A tyrosine sits on a loop of our target, the ascorbate-specific PTS system EIIA component from Bacilli. It belongs to a site where nonpolar side chains mingle with acidic ones, and we are going to look at how a 65-residue minibinder covers that surface.

Here is the target: MLREQLQGNCQFLPMAETWQQAIETAAQPLLQKGIIQPSYIQAMIQNVIDNGNYIIILPKIAMPHARPELGSNGVGISFMKLEQPVLFPKEEPVEQFFVLASDSPDGHLELMADLAEILSDVDLYEMLLNIQTEEALLALVEE

And here is the starting binder: MKKMTREERKIIKARVVKGLANIFYIDNKDDDYKSSPSDETLEKQYKVLKNLAKKHGIDIDYFLQ

A model of the two together, with the target as the first chain:
């Protein structure tokens, strides 16, 4: 499921100026495919403002998402890696972004569960921190 | 290639479970103007956390308090 959803939705970039820009850029594949609307990107940014860095699940890795009624029309995931980490509030560095979209309150739980399983495998987590291409990411998450 | 110690590896496993539980908590947070998640959604979330914790020998009740 992760492989199929991530294919064509990956970006590898040198840096982002702000954590807000990072979220906006990471979400672009989903926006361009019509899975989300611009309001969903603003909602994800607002969630960090309102709730703090709860989307940072492991050092350097964030899972931005928002409620579907705020601008999501489907189920999807995108990935972005920055060569230079961007600082989230309280100066927390993040360099990898898994943006999650859903059209129902639990529509992304399978994607979250699959991703969490990979991240809890410490060897896979270490490999993930060093990937440089979409092909390498897809091989890592293959089901 | 950077290697994690045995203790750092244990911390990462626990942090993933705790991090996901916290994400669900924030996503589910209730107030006077918002509906609570359905029982079905809560059961699915709990099942995800339970399976992940069991795979790594982690006591899920510790993180859900």
């Amino acid at each position: 499921m992760l492989r199929e959803q991530l294919q064509g939705n990956c970006q590898f970039l040198p840096m982002a100026e702000t954590w807000q820009q990072a979220i906006e850029t990471a979400a672009q594949p989903l926006l361009q495919k019509g899975i989300i609307q611009p309001s969903y990107i603003q909602a994800m940014i607002q969630n960090v403002i309102d709730n703090g860095n709860y989307i940072i699940i492991l050092p350097k890795i964030a899972m931005p998402h928002a409620r579907p009624e705020l601008g999501s029309n489907g189920v999807g995931i995108s990935f972005m890696k920055l060569e230079q980490p961007v600082l989230f509030p309280k100066e927390e560095p993040v360099e990898q972004f898994f943006v999650l979209a859903s059209d129902s309150p639990d529509g992304h739980l399978e994607l979250m569960a699959d991703l969490a399983e990979i991240l809890s495998d410490v060897d896979l987590y270490e490999m993930l921190l060093n990937i440089q291409t979409e092909e390498a990411l897809l091989a890592l998450v293959e089901e | 290639m950077k290697k994690m110690t045995r203790e750092e590896r244990k911390i990462i496993k626990a942090r993933v479970v705790k991090g996901l539980a916290n994400i669900f908590y924030i996503d589910n947070k209730d107030d006077d103007y918002k509906s609570s998640p359905s029982d079905e959604t809560l059961e699915k979330q709990y099942k995800v956390l339970k399976n992940l914790a069991k795979k790594h020998g982690i006591d899920i009740d510790y993180f859900l308090q």

Nothing here is measured in a lab: the structures are predicted, and each outcome is a computed judgment of the interface.

The binder brings two helices. On the first, Ile12, Arg15 and Val16 gather around the target's Leu58, while Ile23 and Ile26 lie against the target's Tyr54, our tyrosine. The second runs over the target's Leu109, Ala113 and Ala116, and its Lys44 and Lys55 form salt bridges with the target's Asp106 and Glu117. Every substitution is made in the best binder so far, which I call the incumbent, and judged against it.

We begin with Asn51Asp, on the binder's second helix, which is predicted to leave binding where it was. Neither the amide nor the carboxylate makes lasting contact with the target, so the new charge has no obvious partner. We keep the starting design, since a tie leaves the incumbent in place.

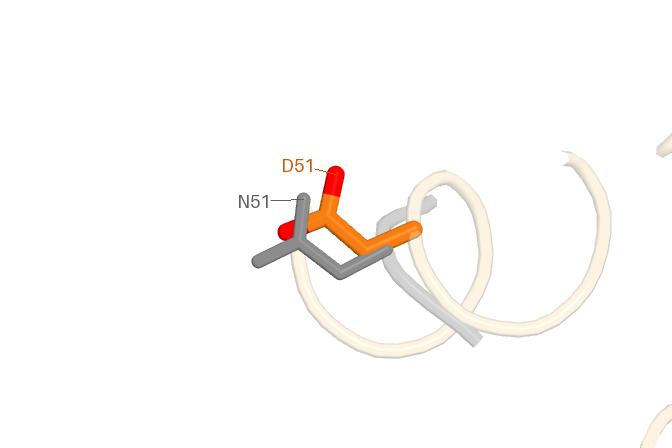
Asn51Asp has no target residue near enough to draw; in these close-ups the old side chain is gray, the new one orange and any target residues blue. Here and below, any dashes link polar atoms that lie close in one sampled model; the description keeps to bonds found in a majority of the models.

The predicted affinity conferred by Lys2Met, Ile12Ser and Lys29Gly roughly equals the incumbent's. On the first helix, Ile12 rests against the target's Leu58, Val122 and Tyr125, whereas the small, polar serine only grazes Leu58 and Tyr125. Meanwhile Met2, in the binder's opening loop, finds the target's Leu129, and Gly29 gives up a faint contact with the target's Asn51. A loss and a gain may be cancelling, though we cannot separate them.

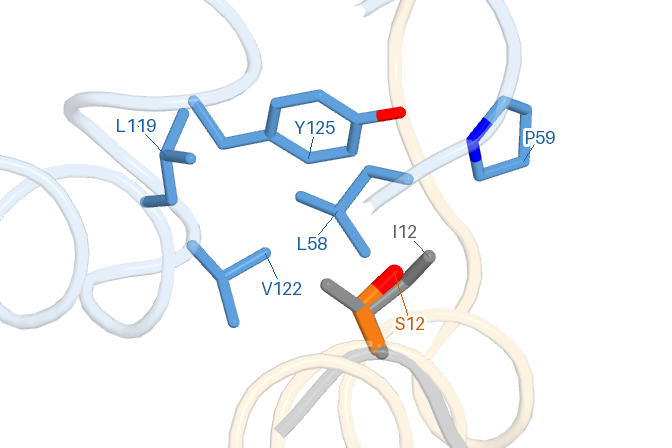
Ile12Ser is shown with the target's Leu58, Val122 and Tyr125.

The Asp32Asn mutant is expected to bind much as the incumbent does. This removes a charge from a binder loop, at a position that has no settled contact with the target in either form.

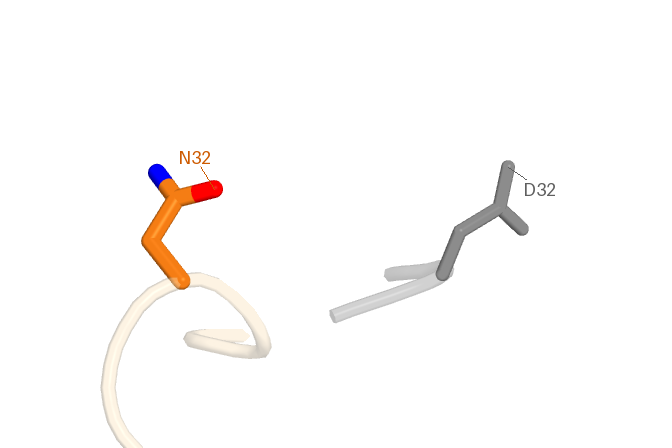
Asp32Asn is shown with the old binder laid onto the new pose and no target residue within drawing range.

Arg15Met, placed in the incumbent, leaves modelled binding about where it was. From the first helix, methionine lies on the target's Leu58 and Pro59 just as arginine does. I infer that these nonpolar loop residues have little use for the positive charge.

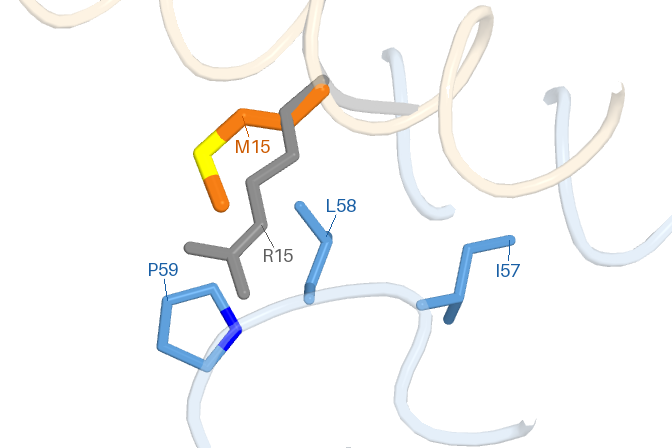
Arg15Met appears beside the target's Ile57, Leu58 and Pro59.

With Arg15Tyr, Leu20Thr and Lys55Ala together, computed affinity trails the incumbent's. Tyrosine keeps the contacts of position 15 and adds the target's Ile57. But the shorter threonine, further along the first helix, loses leucine's contact with the target's Met112, and alanine on the second helix cannot make the salt bridge to the target's Glu117. The binder's Val16 also parts from the target's Leu119. Any of these losses could contribute, and the variant is dropped.

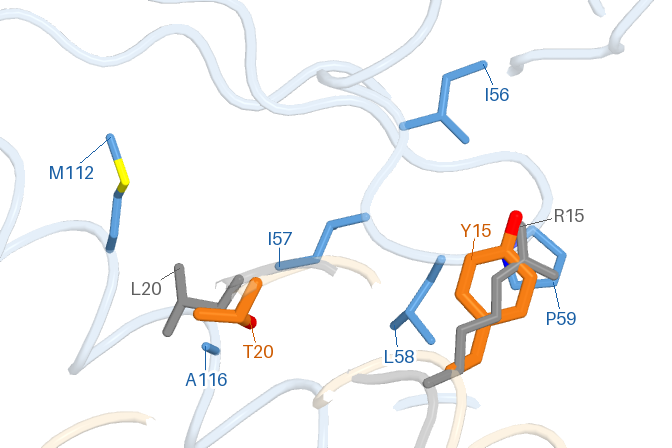
Arg15Tyr and Leu20Thr are shown with the target's Ile57, Leu58, Pro59, Met112 and Ala116.

The Ile12His mutant should, by prediction, bind more avidly than the incumbent. Histidine retains the contacts with the target's Leu58, Val122 and Tyr125, reaches Ser120 as well, and forms a hydrogen bond to the backbone of the target's Leu119. A flat ring with polar nitrogens plausibly suits a spot that offers both nonpolar walls and an accessible backbone. The gain comes even though the binder's Met4 lets go of the target's Tyr125 and Glu126. This variant becomes the incumbent.

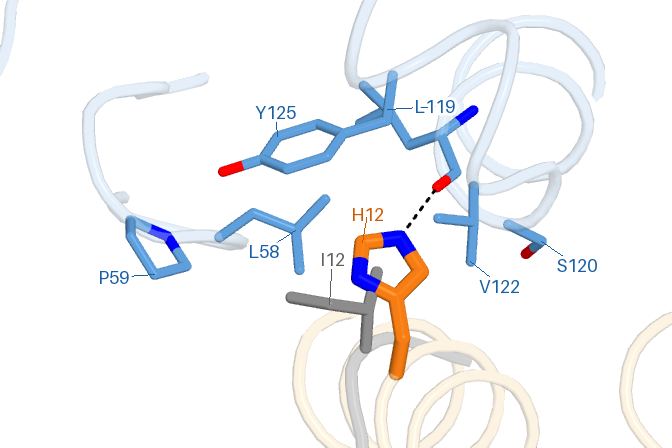
Ile12His sits among the target's Leu58, Leu119, Ser120, Val122 and Tyr125.

Now take Met4Trp, His12Phe and Arg15Tyr, which together leave predicted binding essentially unchanged. Phenylalanine touches the same side chains as histidine but cannot make its hydrogen bond, and Tyr15 lacks arginine's contact with the target's Pro59. In the opening loop, however, Trp4 gains a hydrogen bond to the target's Glu126. Perhaps that compensates, or perhaps a ring at position 12 does much of the work by itself. His12 stays.

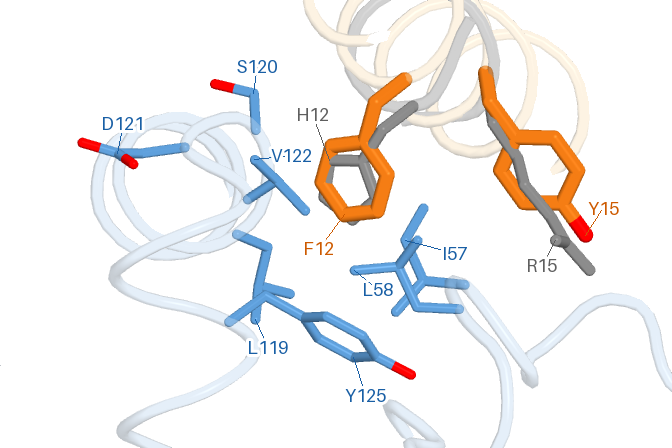
His12Phe and Arg15Tyr are drawn with the target's Leu58, Leu119, Ser120, Val122 and Tyr125.

The modelled affinity conferred by Leu52Ile about matches the incumbent's. On the second helix, leucine meets the target's Ala116 and Glu117, while its isomer meets only Ala116. A nonpolar group of this size seems to serve with either branching.

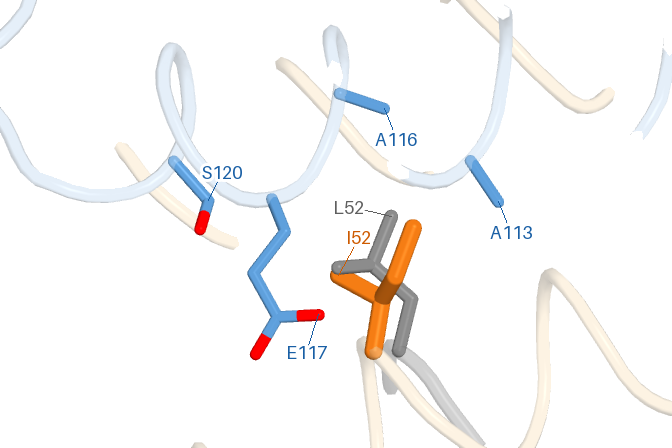
Leu52Ile faces the target's Ala113, Ala116, Glu117 and Ser120.

The Asn22Gln mutant is predicted to bind about as well as the incumbent. This first-helix amide only brushes the target's Tyr54, and lengthening it by one carbon leaves the contact just as faint.

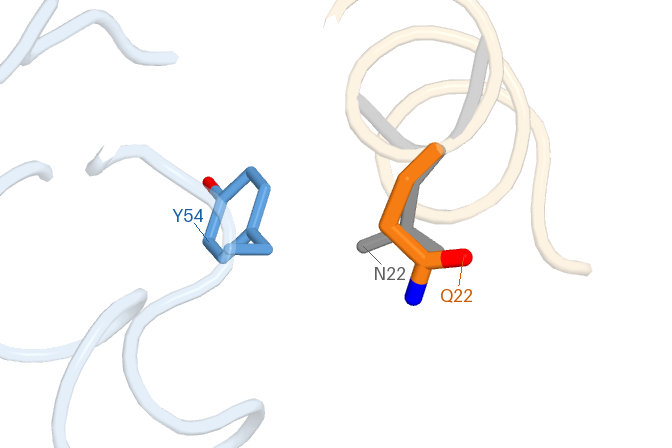
Asn22Gln is shown near the target's Tyr54.

Arg15Lys makes no clear difference to computed binding. The charge is preserved, but where arginine lies against the target's Leu58 and Pro59, lysine merely skims Ile57 and Leu58. So even close packing at position 15 appears dispensable.

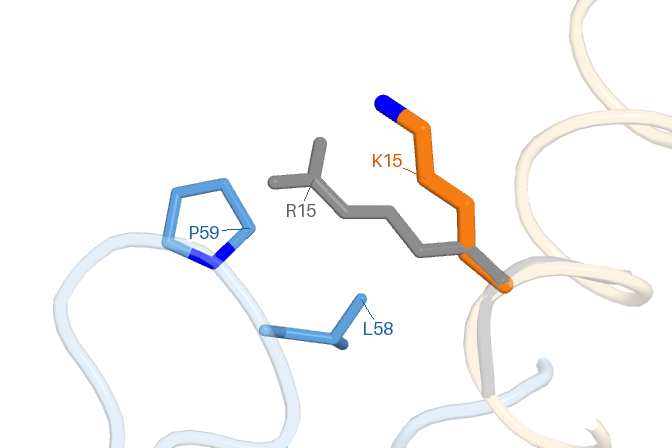
Arg15Lys appears with the target's Leu58 and Pro59.

The predicted affinity of Leu52Trp falls short of the incumbent's. Tryptophan gains a hydrogen bond to the target's Glu117 and touches Ser120, yet it leaves Ala116, and the binder's His56 loses its own packing against that serine. My reading is that the indole is too bulky to sit where leucine does, and that the new bond does not repay the disturbance. We keep leucine.

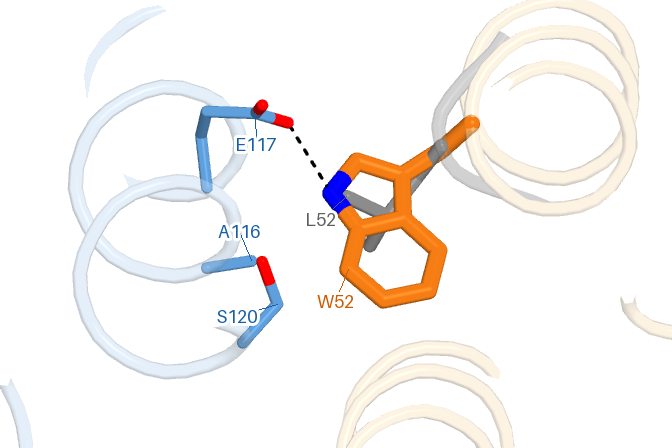
Leu52Trp is shown with the target's Ala116, Glu117 and Ser120.

The mutant carrying Met4Tyr, Ser35Glu and Val48Ile is expected to bind more avidly than the incumbent. Tyr4 keeps methionine's contact with the target's Val122 and adds packing and a hydrogen bond with Glu126. On the second helix, Ile48 is one carbon larger than valine and covers the target's Leu109 as well as Ala113. Glu35, in a loop, loses a backbone hydrogen bond to the target's Arg67. Positions 4 and 48 look like the contributors, but neither is isolated here, and all three substitutions go forward.

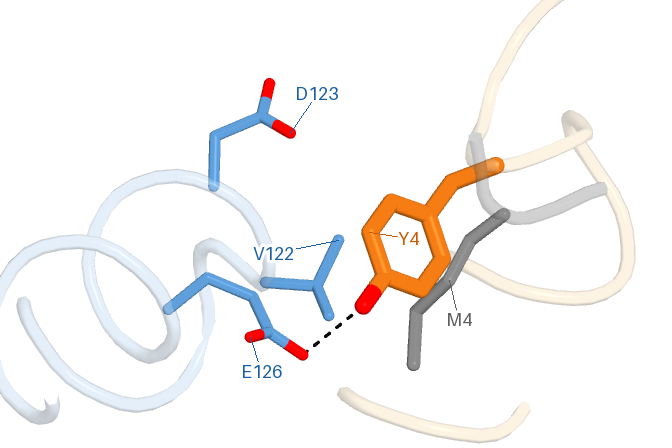
Met4Tyr is drawn beside the target's Val122, Asp123 and Glu126.

Tyr4Phe, Leu20Arg and Gln45Glu, placed in this new incumbent, shift predicted binding sharply for the worse. Without its hydroxyl, residue 4 loses the hydrogen bond to the target's Glu126. Leu20, by now only lightly touching the target's Ile57, Met112 and Ala116, becomes a long, charged residue pressed against Met112, and Glu45 puts another charge where glutamine meets the target's Leu109. The binder shifts its position, and its Phe24 comes off that leucine. Charge on nonpolar surface is a plausible cause, though no single substitution can be blamed.

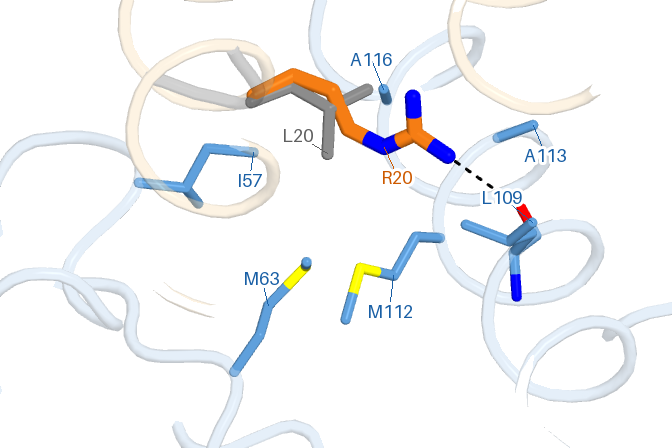
Leu20Arg is shown with the target's Ile57, Met63, Leu109, Met112 and Ala116.

The computed affinity conferred by Ile23Trp, Ile26Tyr and Lys29Ser, all on the first helix, trails the incumbent's. Ile23 touches the target's Tyr54 and Ile55; tryptophan extends to Met63, His65, Leu100, His108 and Met112, and hydrogen bonds to the Met63 backbone. Tyr26 keeps the target's Asn51 and Tyr54, while Ser29 has no stable partner. Elsewhere, the binder's Val16 and Asp27 lose their packing with the target's Ala116 and His65, respectively. The added bulk may unseat its neighbours, but the contacts alone do not settle why this variant loses.

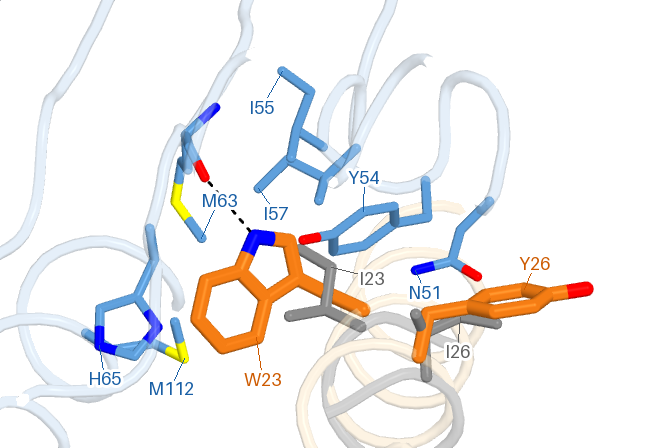
Ile23Trp and Ile26Tyr appear with the target's Asn51, Tyr54, Ile55, Met63, His65 and Met112.

The mutant with His12Lys, Arg15Gln and Leu52Arg is predicted to bind far less avidly than the incumbent. Lys12 keeps the target's Val122 and Tyr125 but gives up Leu58, Ser120 and the hydrogen bond to the Leu119 backbone. Gln15 only skims the target's Ile57 and Leu58, and Arg52 exchanges leucine's packing on the target's Ala116 and Glu117 for a salt bridge to that glutamate. Since position 15 has been tolerant, I suspect positions 12 and 52, though this variant cannot separate them.

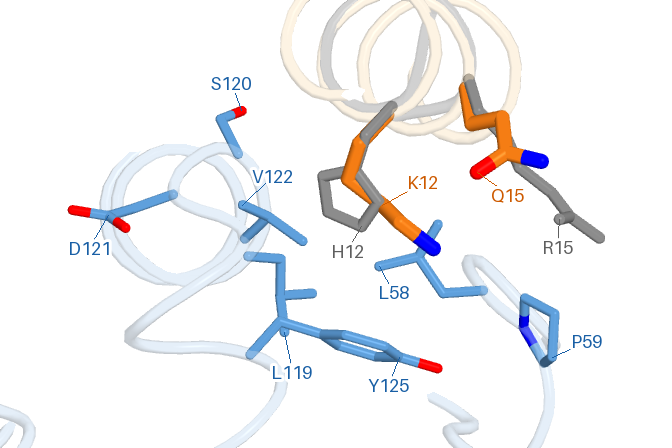
His12Lys and Arg15Gln are shown with the target's Leu58, Pro59, Leu119, Ser120, Val122 and Tyr125.

Ile23Glu, placed in the incumbent, shifts modelled binding unfavorably. Glutamate stays on the target's Tyr54 and trades Ile55 for Met112, and the binder's Asp27 again loses packing with the target's His65. A carboxylate is costly to take out of water, and these neighbours probably offer little in return. Ile23 remains.

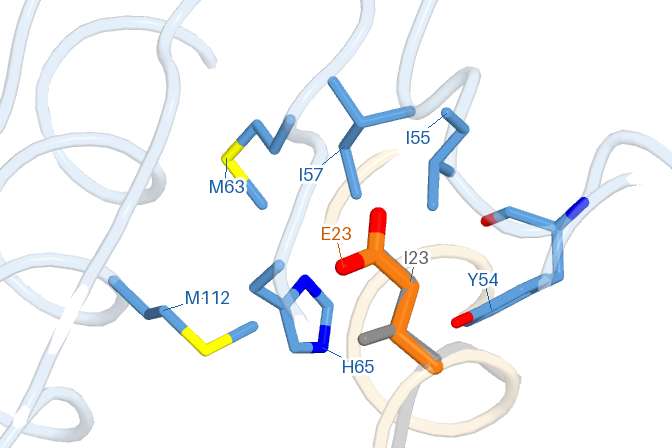
Ile23Glu is drawn among the target's Tyr54, Ile55, His65 and Met112.

The predicted affinity conferred by Tyr4Lys about equals the incumbent's. Lysine still lies against the target's Val122, and it replaces the hydrogen bond to Glu126 with a salt bridge. These look like comparable ways to serve a nonpolar patch beside an acid, and we retain tyrosine.

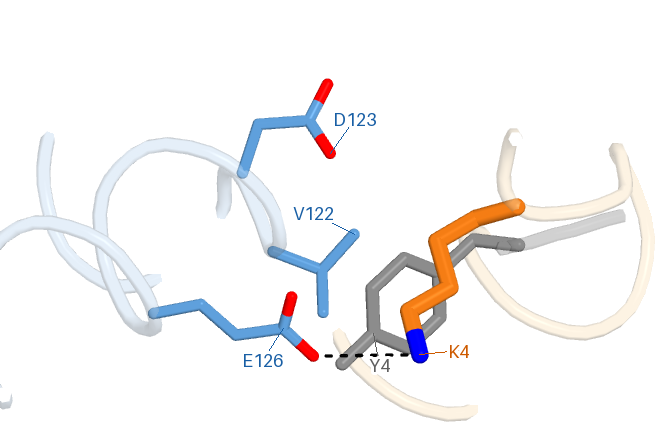
Tyr4Lys appears beside the target's Val122, Asp123 and Glu126.

The Lys13Ala mutant is expected to bind more avidly than the incumbent. On the first helix, lysine leans on the target's Ser120, which alanine hardly reaches. With the long side chain gone, the second helix gains contacts: Leu52 packs against that serine, His56 hydrogen bonds to it, and Lys55 settles against the target's Glu117. I infer that the lysine crowds this spot and that trimming it lets the neighbouring helix seat better. This variant becomes the incumbent.

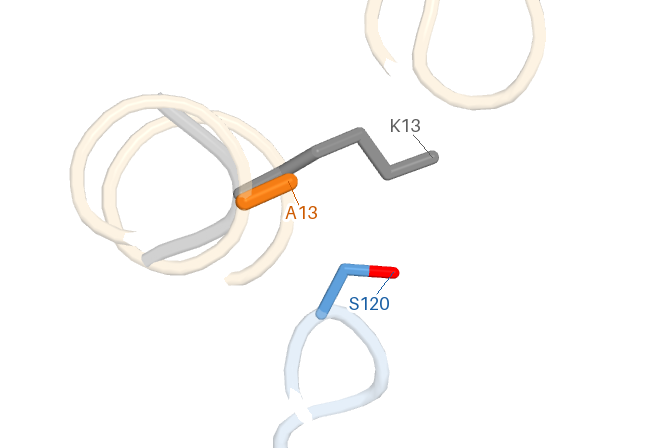
Lys13Ala is shown with the target's Ser120.

Leu20Ala leaves computed binding about where it was. Leucine makes only glancing contact with the target's Ile57, Met112 and Ala116, and alanine still brushes the first two. The binder's Ile23 and Phe24 now pack against Met112, which may make up for the missing bulk. Leucine stays.

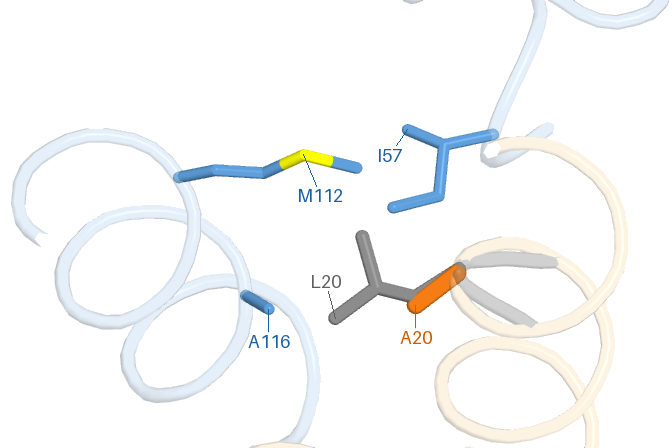
Leu20Ala is drawn with the target's Ile57, Met112 and Ala116.

The best design overall, then, carries Met4Tyr, Ile12His, Lys13Ala, Ser35Glu and Val48Ile. Its interface is modelled with confidence, and it is predicted to bind far better than the starting binder.

Here is its sequence: MKKYTREERKIHAARVVKGLANIFYIDNKDDDYKESPSDETLEKQYKILKNLAKKHGIDIDYFLQ

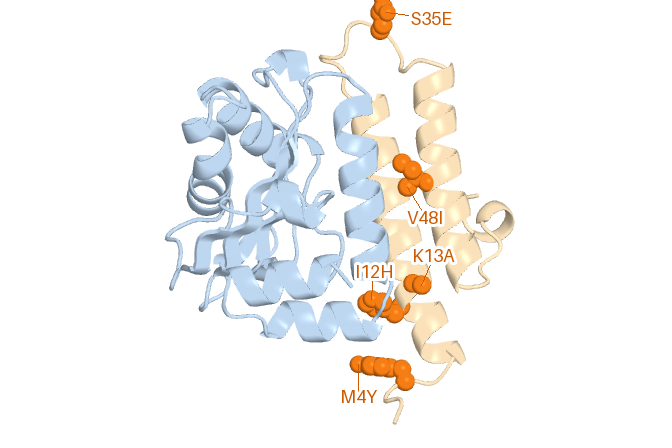
The whole final complex is shown with the target in pale blue, the binder in pale orange and the side chains that differ from the start as orange spheres.

So what does this target want from a binder? On the first helix, the predictions favor a ring at position 12 among the target's Leu58, Val122 and Tyr125, with histidine also bonding to the Leu119 backbone, and a small residue at 13 that leaves room around the target's Ser120. Nonpolar Val16, Ile23, Phe24 and Ile26 continue the interface across the target's Leu58, Leu109 and Tyr54, and Asp27 hydrogen bonds to the target's His65. On the second helix, they favor medium-sized aliphatic residues at 48 and 52, over the target's Leu109, Ala113 and Ala116, and the best design keeps Lys44 and Lys55 paired with the target's Asp106 and Glu117. At position 4, either tyrosine or lysine can cover the target's Val122 while offering Glu126 a polar partner.

Binder position 15 accepts several side chains, and 20 can shrink to alanine. The predictions argue against a bulky ring at 52 and an acid at 23. Less certainly, because those substitutions come in groups, they also argue against charges at 12, 20, 45 and 52, and against large aromatics at 23 and 26, where the favored design keeps two isoleucines against our tyrosine.